Antibody substitutions at a helical face of a YCII-related protein

The antibody Fv covered a mostly helical surface of a bacterial YCII-related domain-containing protein. Exposed glutamates lay among small nonpolar side chains there, and a strand and nearby loops completed the site. All structures and outcomes described here were predicted by computation, and none was checked in an experiment.

Target sequence: MVHFMLEITYTVPLEQIEPIVAEHRAFLQTGYDQGLLLMAGPQNPRIGGIVIARAASLAAIQAFFANDPYQSANVAEYRFVEFNPVKHQPWLEEWVTGNVE

Starting antibody: VH: QVQLVESGGGVVRPGRSLRLSCAASGFPLNDLGSNWVRQAPGKGLEWVAYISYFGDVSYYRDSVKGRFTISRDDSKNTLYLQMNSLRTEDTAVYYCARPPEHLKYIKDTDYFEAVWGLGTTVTVSS VL: DIVMTQSPLSLSVTPGEPASISCRSSQSVVAKDGINYLDWYLQKPGHSPQLLIYLASNRASGVPDRFSGSGSGTEYTLKISRVEAEDVGVYYCMQRFTVRLTFGQGTKLEIK

In silico complex, binder last:
Amino acid sequence: MVHFMLEITYTVPLEQIEPIVAEHRAFLQTGYDQGLLLMAGPQNPRIGGIVIARAASLAAIQAFFANDPYQSANVAEYRFVEFNPVKHQPWLEEWVTGNVE
Amino acid sequence: QVQLVESGGGVVRPGRSLRLSCAASGFPLNDLGSNWVRQAPGKGLEWVAYISYFGDVSYYRDSVKGRFTISRDDSKNTLYLQMNSLRTEDTAVYYCARPPEHLKYIKDTDYFEAVWGLGTTVTVSS
Amino acid sequence: DIVMTQSPLSLSVTPGEPASISCRSSQSVVAKDGINYLDWYLQKPGHSPQLLIYLASNRASGVPDRFSGSGSGTEYTLKISRVEAEDVGVYYCMQRFTVRLTFGQGTKLEIK
Repeated sequence: MVHFMLEITYTVPLEQIEPIVAEHRAFLQTGYDQGLLLMAGPQNPRIGGIVIARAASLAAIQAFFANDPYQSANVAEYRFVEFNPVKHQPWLEEWVTGNVE
Repeated sequence: QVQLVESGGGVVRPGRSLRLSCAASGFPLNDLGSNWVRQAPGKGLEWVAYISYFGDVSYYRDSVKGRFTISRDDSKNTLYLQMNSLRTEDTAVYYCARPPEHLKYIKDTDYFEAVWGLGTTVTVSS
Repeated sequence: DIVMTQSPLSLSVTPGEPASISCRSSQSVVAKDGINYLDWYLQKPGHSPQLLIYLASNRASGVPDRFSGSGSGTEYTLKISRVEAEDVGVYYCMQRFTVRLTFGQGTKLEIK
């Protein structure tokens, strides 16, 4: 299991992002339902979002986010930062050590 | 059943203030961005203000910017429009509104339907 | 702001006849994925606006199939195949490609 911090950076004005946010959040819900996502939220200041995720591989999480409405509309860039969650709260043990399948 | 109900309209003189409320039921307002739209007597529809789902950004039509403030209280599921320094040209029916959304990923509810309230009337006259 | 221009602004139709309303935007309201952020509303006398067509061509729930929408980019059309008395009111196109919603001027449909 590989863990990621995903940095989403808007490439268009926020006024063009806001009409798509609902569909993007609905898309993210499918990731939560599959066990791929832990948490997500907008950055402050509002230049994009952060997602904490896990998947079998970088290719797997990239394939998942290829269906993001932000990708389809070409309004954001994605940076996948792999990391090892060697220190975490005890109640995250299942997330850190578990599997998505 | 989803519903928006506006209140707080009235007759006021120019330069005064009013606060409009919009109570939502059947859905949480913080799921989506929310709008105020107005219609002057005998005229067309005119967008007034927007607040994002998270409440961190707001946008205003130029003619009300600096005078009107959109806000939301999530604990009451209520949208507000604080209208200061009212002018005669602000006379209108005010609607809170949510346009339809493309929600193909939502599993258990259909939020793609537009939701409009019945409106509340604001009259600004000498 | 994206300016929406409707034509005609007034329309008088004999019951059973077709009607067509056009809407032109000052900028494209289609996203790169081909989604057209253009909706049509009907406001009946004394009522708030009601959605007819969303995303250029999809009928809203409960809207009769005599209503249809088409177009892309900057040019959009609402068609009513056979006008009925209940169709009286003002029709608006609206873009939501940006957060700053803009509406056409409205088209008043009356029965002849």

HC and LC denote the antibody's heavy and light chains, each numbered sequentially. At the start, HC CDR2 lay against target Leu14, Glu15, Glu18, Val21, Arg25, Pro42 and Arg46, while HC CDR3 followed the target helix from Ala22 to Thr30. LC CDR3 met target Glu15 and Glu18, and LC CDR1 reached target Ser72 and Asn74.

The first variant, HC Tyr105His with LC Phe97Val, came out far behind the starting design in the prediction. The tyrosine had rested against target Ala26, Phe27, Thr30 and Pro69 and hydrogen-bonded to the Asn67 backbone, whereas the phenylalanine had only grazed the target. No reliable complex emerged. A smaller, more polar histidine may suit that patch poorly, though neither substitution was tried alone.

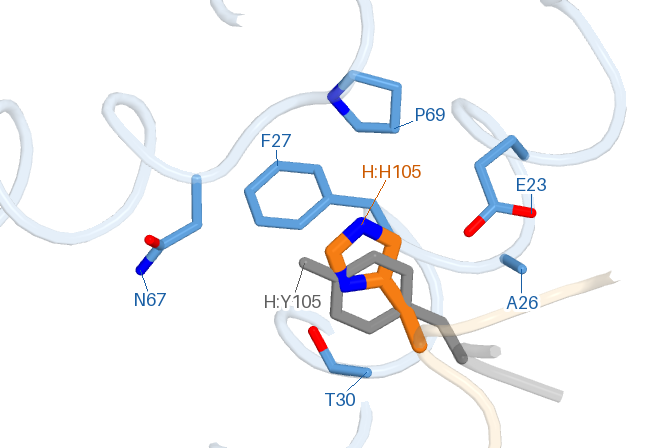
HC Tyr105His near target Ala26, Phe27, Thr30 and Pro69, with the old side chain gray, the new one orange and target residues blue. Only one of the repeated predictions is pictured each time, with dashes for its possible hydrogen bonds; a bond that most other predictions lack is treated as absent in the text.

HC Tyr59Phe with HC Leu103Phe was predicted to be tolerated, without gain, and was not kept. HC Phe59 retained the contact with target Glu15 and added Leu14. HC Phe103 lay against target Ala22, Glu23 and Ala26, where leucine had made little contact. The extra packing brought no net benefit.

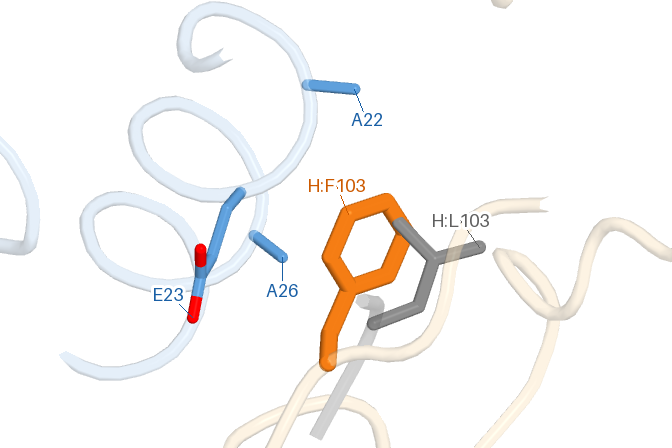
HC Leu103Phe beside target Ala22, Glu23 and Ala26.

Combining HC Tyr53Ala, Asp56Lys and Ile106Trp was predicted to be severely damaging, and the antibody could not be placed with confidence. The substitutions removed a ring from target Val21 and Arg25, reversed the charge paired with target Arg46, and added bulk by target Ala26. Any of these could have been responsible.

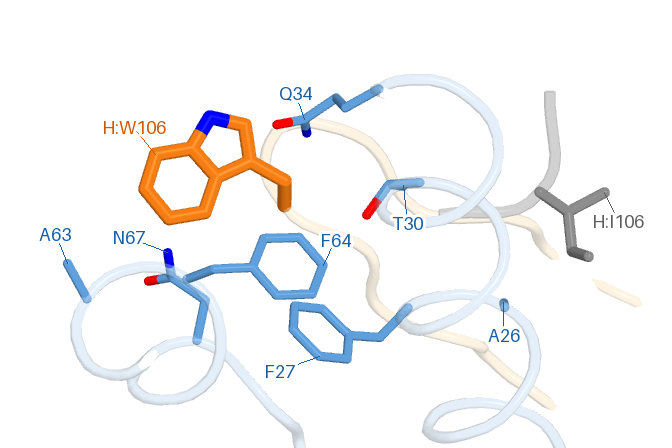
HC Ile106Trp, overlaid on the parent's pose, near target Ala26, Phe27 and Thr30.

HC Ser52Gly came out behind in the prediction. Both residues only brushed target Glu18, but the surroundings shifted: HC Asp56 now sat near the like charge of that glutamate, and LC Val99 lost its backbone hydrogen bond to target Glu15, although HC Tyr59 gained one. Glycine may have loosened the loop.

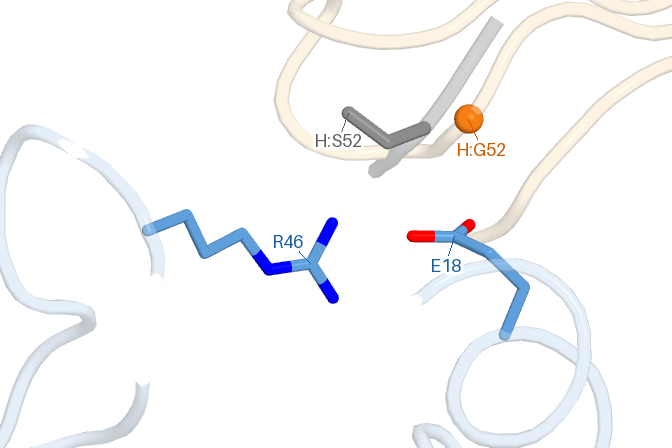
HC Ser52Gly with target Glu18 and Arg46.

The prediction put HC Leu103Arg with LC Arg100Lys far behind the parent. HC Arg103 gained a backbone hydrogen bond with target Glu23, but LC Lys100 kept neither the packing nor the salt bridge that arginine had made with target Glu15. That loss seemed the likelier cause, since lysine preserves the charge but lacks arginine's broad hydrogen-bonding head.

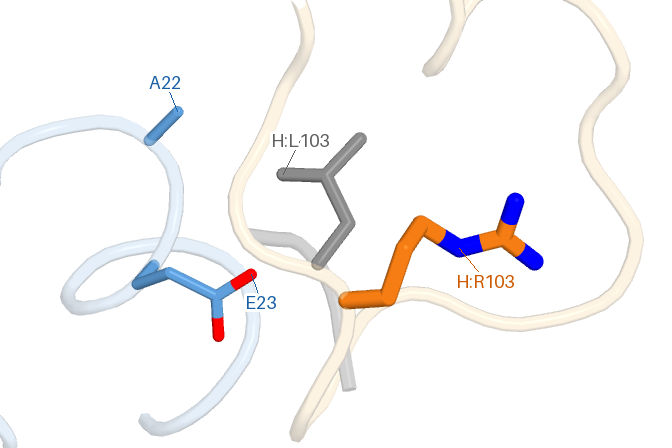
HC Leu103Arg beside target Ala22 and Glu23.

HC Phe54Tyr with HC His102Tyr was predicted to be damaging. Either ring at HC 54 rested on target Pro42. HC Tyr102 lost histidine's faint contact with target Glu23, and HC Tyr105 came away from target Pro69, suggesting a disturbed HC CDR3.

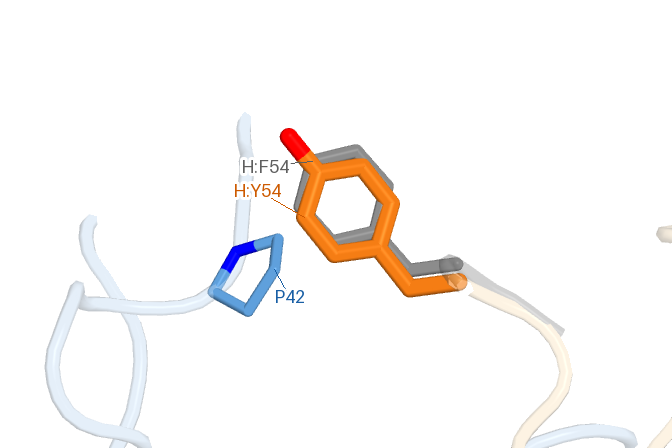
HC Phe54Tyr beside target Pro42.

Pairing HC Tyr59His with LC Val99Ser left the variant far behind in the prediction, with no dependable binding geometry. Both original side chains had pressed against target Glu15, and the valine against Glu18 too. Smaller, more polar replacements may have covered the carbon stems of these glutamates less well.

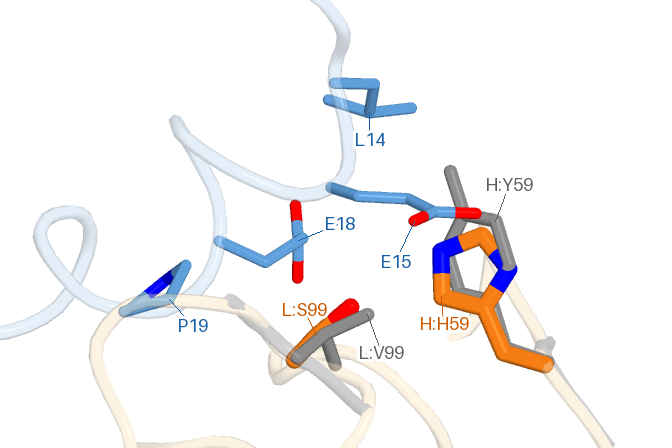
LC Val99Ser and HC Tyr59His, overlaid on the parent's pose, with target Leu14, Glu15, Glu18 and Pro19.

HC Ser52Asp with LC Arg96Val was predicted to be highly damaging. The original residues had only skimmed target Glu18 and Pro19, respectively, and the new contacts could not be established. Adding an acid beside target Glu18 while removing a positive charge plausibly worked against this acidic helix.

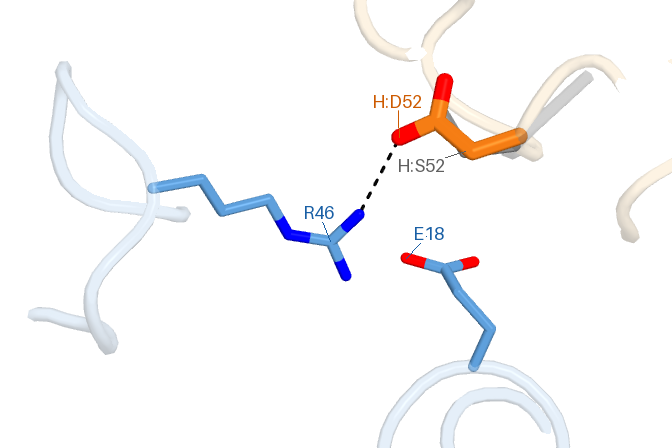
HC Ser52Asp with target Glu18 and Arg46.

LC Asp33Glu with LC Tyr37Ala fell far behind in the prediction and gave no trustworthy complex. The aspartate had leaned on target Ser72, and the tyrosine had scarcely reached target Ile20. These modest contacts did not explain so large a loss.

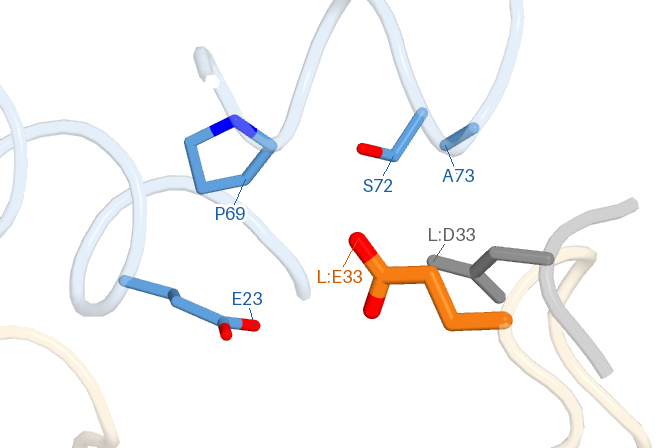
LC Asp33Glu near target Pro69, Ser72 and Ala73.

On its own, HC Asp56Glu was predicted to be severely damaging. Aspartate had formed a salt bridge with target Arg46, and with glutamate the antibody's placement became uncertain. Because the charge was unchanged, the site probably demanded the shorter side chain's geometry.

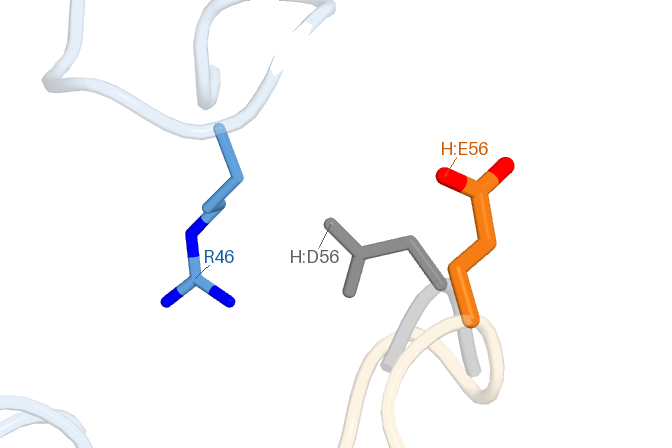
HC Asp56Glu with target Arg46.

A variant carrying HC Val57Glu and LC Val99Lys came out far behind in the prediction. Charges replaced valines that had lain against target Leu14 and against target Glu15 and Glu18, respectively. No convincing arrangement was found, but compact nonpolar packing may have mattered more than offering the glutamates another positive charge.

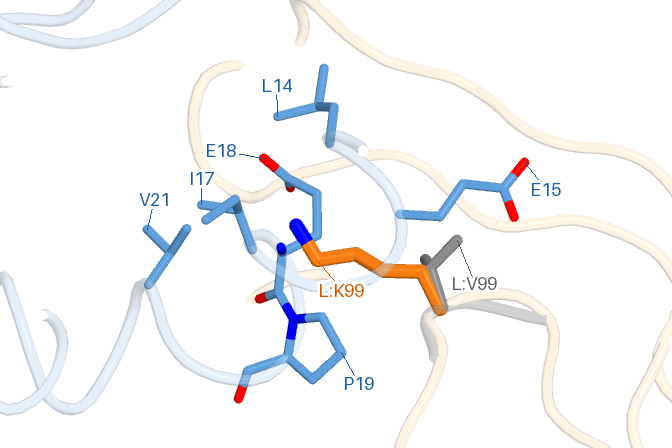
LC Val99Lys, overlaid on the parent's pose, near target Glu15, Glu18 and Pro19.

Together, HC Tyr105Phe, Asp108Asn and Thr109Pro were predicted to be advantageous, and this variant became the parent. HC Phe105 kept the packing against target Ala26, Phe27, Thr30 and Pro69 while giving up the hydrogen bond to Asn67. HC 108 and 109 had no stable target contact before or after. The contacts left the gain unexplained, although loop shape or charge could have contributed.

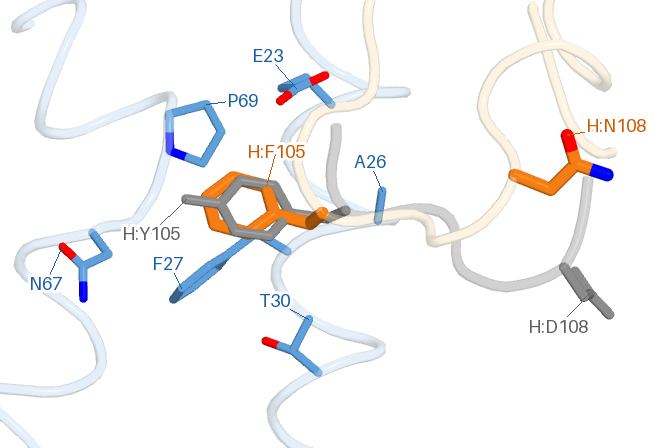
HC Tyr105Phe and Asp108Asn with target Ala26, Phe27, Thr30, Asn67 and Pro69.

HC Phe54Tyr with LC Ala31Arg came out ahead in the prediction, and both were carried forward. HC Tyr54 simply maintained the contact with target Pro42. Where alanine had hardly reached target Ala73, LC Arg31 lay along target Ile20 and Ala73 and formed a salt bridge with Glu23. The arginine was thus the likelier contributor, though it was not isolated.

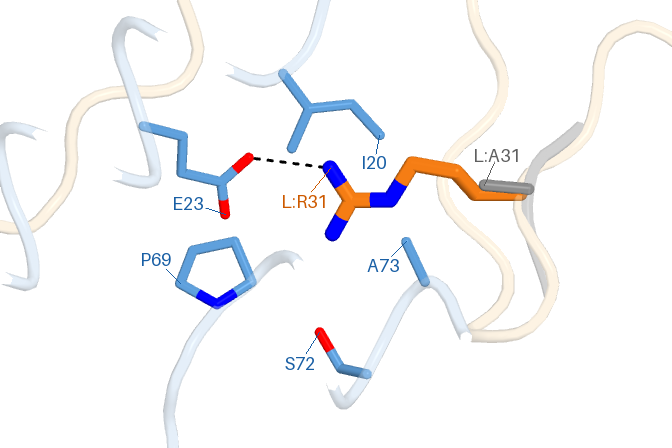
LC Ala31Arg among target Ile20, Glu23 and Ala73.

The combination of HC Asp56Tyr, HC Tyr59His and LC Phe97Asn was predicted to be very damaging. It removed the acid paired with target Arg46 and replaced the rings against target Glu15 and Gln16. Without a reliable model of the complex, their shares of the loss remained unclear.

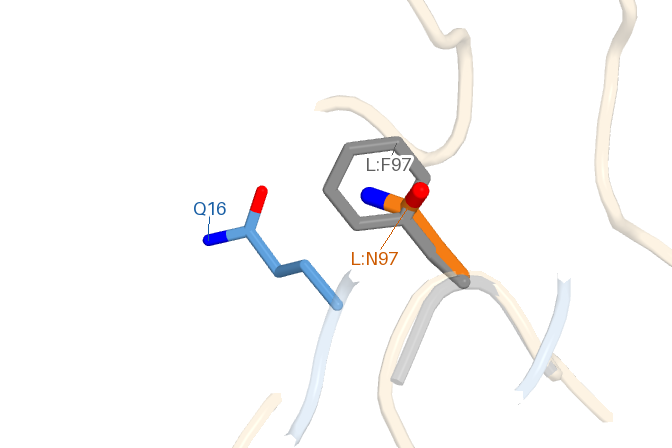
LC Phe97Asn, overlaid on the parent's pose, beside target Gln16.

With HC His102Tyr, HC Phe105Tyr and LC Arg31Leu, the antibody came out behind in the prediction. HC Tyr105 regained the hydrogen bond to target Asn67, while HC Tyr102 lost the light touch on target Glu23. LC Leu31 still covered target Ile20 and Ala73 but could not form the salt bridge to Glu23, a plausible cost alongside the change at HC 102.

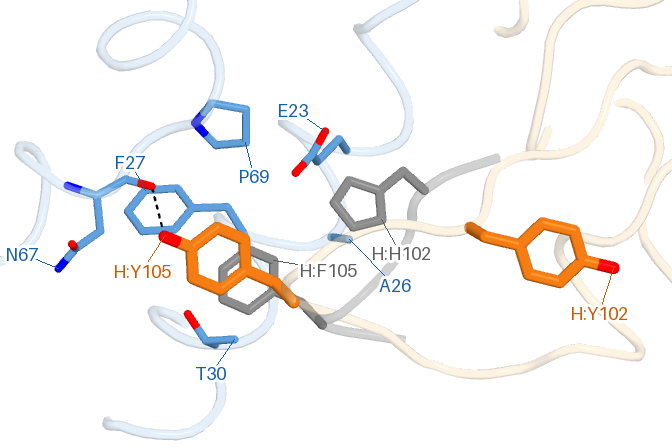
HC Phe105Tyr and His102Tyr with target Glu23, Ala26, Phe27, Asn67 and Pro69.

HC Leu103Ser was predicted to be advantageous and gave the new parent. Leucine had been resting on target Ala22, whereas serine sat against Glu23. HC Leu32 and Ile106 also lost their contacts with target Ala22 and Ala26, respectively. A small polar residue may have fitted more comfortably beside the glutamate, although phenylalanine's earlier tolerance argued against simple crowding.

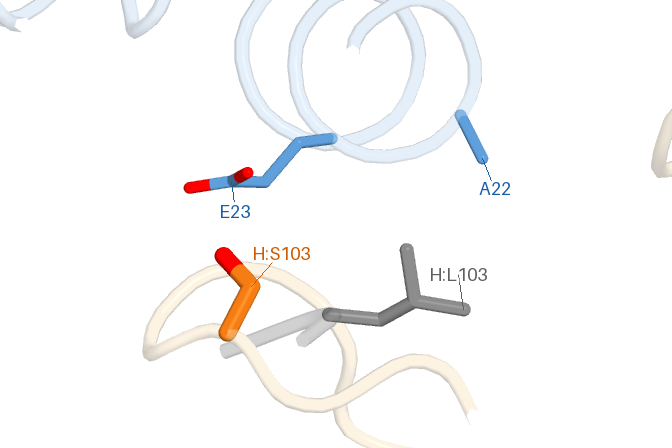
HC Leu103Ser beside target Ala22 and Glu23.

HC Phe105Tyr alone came out level with the parent in the prediction, so phenylalanine stayed. Both rings covered target Ala26, Phe27 and Pro69, and tyrosine's hydrogen bond to the Asn67 backbone added no evident benefit. This suggested that the earlier gain accompanying HC Tyr105Phe owed more to HC Asp108Asn, Thr109Pro or both.

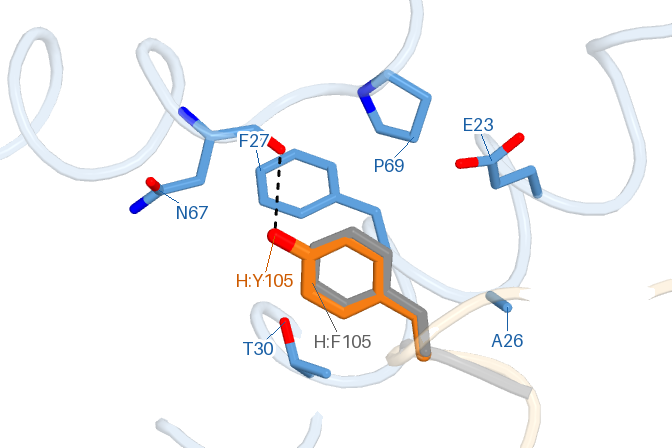
HC Phe105Tyr with target Ala26, Phe27, Asn67 and Pro69.

The best design carried HC Phe54Tyr, Leu103Ser, Tyr105Phe, Asp108Asn and Thr109Pro, together with LC Ala31Arg. It came out far ahead of the starting antibody in the prediction, with a confidently modelled interface.

Final antibody: VH: QVQLVESGGGVVRPGRSLRLSCAASGFPLNDLGSNWVRQAPGKGLEWVAYISYYGDVSYYRDSVKGRFTISRDDSKNTLYLQMNSLRTEDTAVYYCARPPEHSKFIKNPDYFEAVWGLGTTVTVSS VL: DIVMTQSPLSLSVTPGEPASISCRSSQSVVRKDGINYLDWYLQKPGHSPQLLIYLASNRASGVPDRFSGSGSGTEYTLKISRVEAEDVGVYYCMQRFTVRLTFGQGTKLEIK

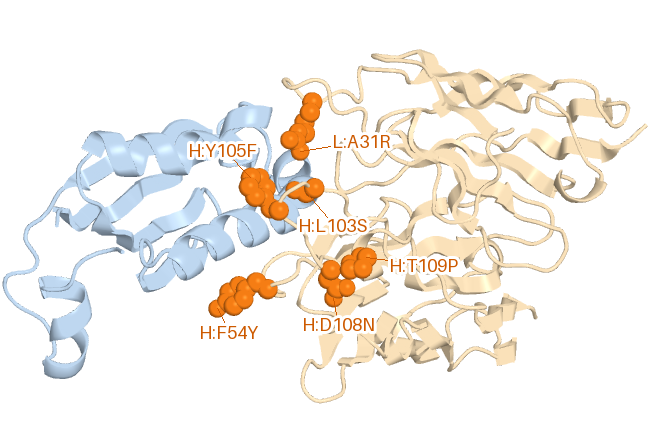
The final complex, with the target pale blue, the antibody pale orange and side chains that differ from the start as orange spheres.

Overall, the predictions favored precisely placed charges: aspartate at HC 56 for target Arg46, arginine at LC 100 for target Glu15, and arginine at LC 31 for target Glu23. Around these, they favored phenylalanine or tyrosine at HC 105 over target Ala26, Phe27 and Pro69, and serine at HC 103. The best design also retained tyrosines at HC 53 and 59 and valines at HC 57 and LC 99 for packing along the acidic helix, although these were only ever changed in combination. HC Tyr50, hydrogen-bonded to target Glu18, was never varied.

The predictions disfavored lengthening the acid at HC 56 and placing glycine at HC 52. Less directly, combined substitutions argued against an acid at HC 52, tyrosine at HC 102, lysine at LC 100, and small polar or charged replacements for the packing rings and valines. Additional contacts alone were a poor guide to predicted improvement.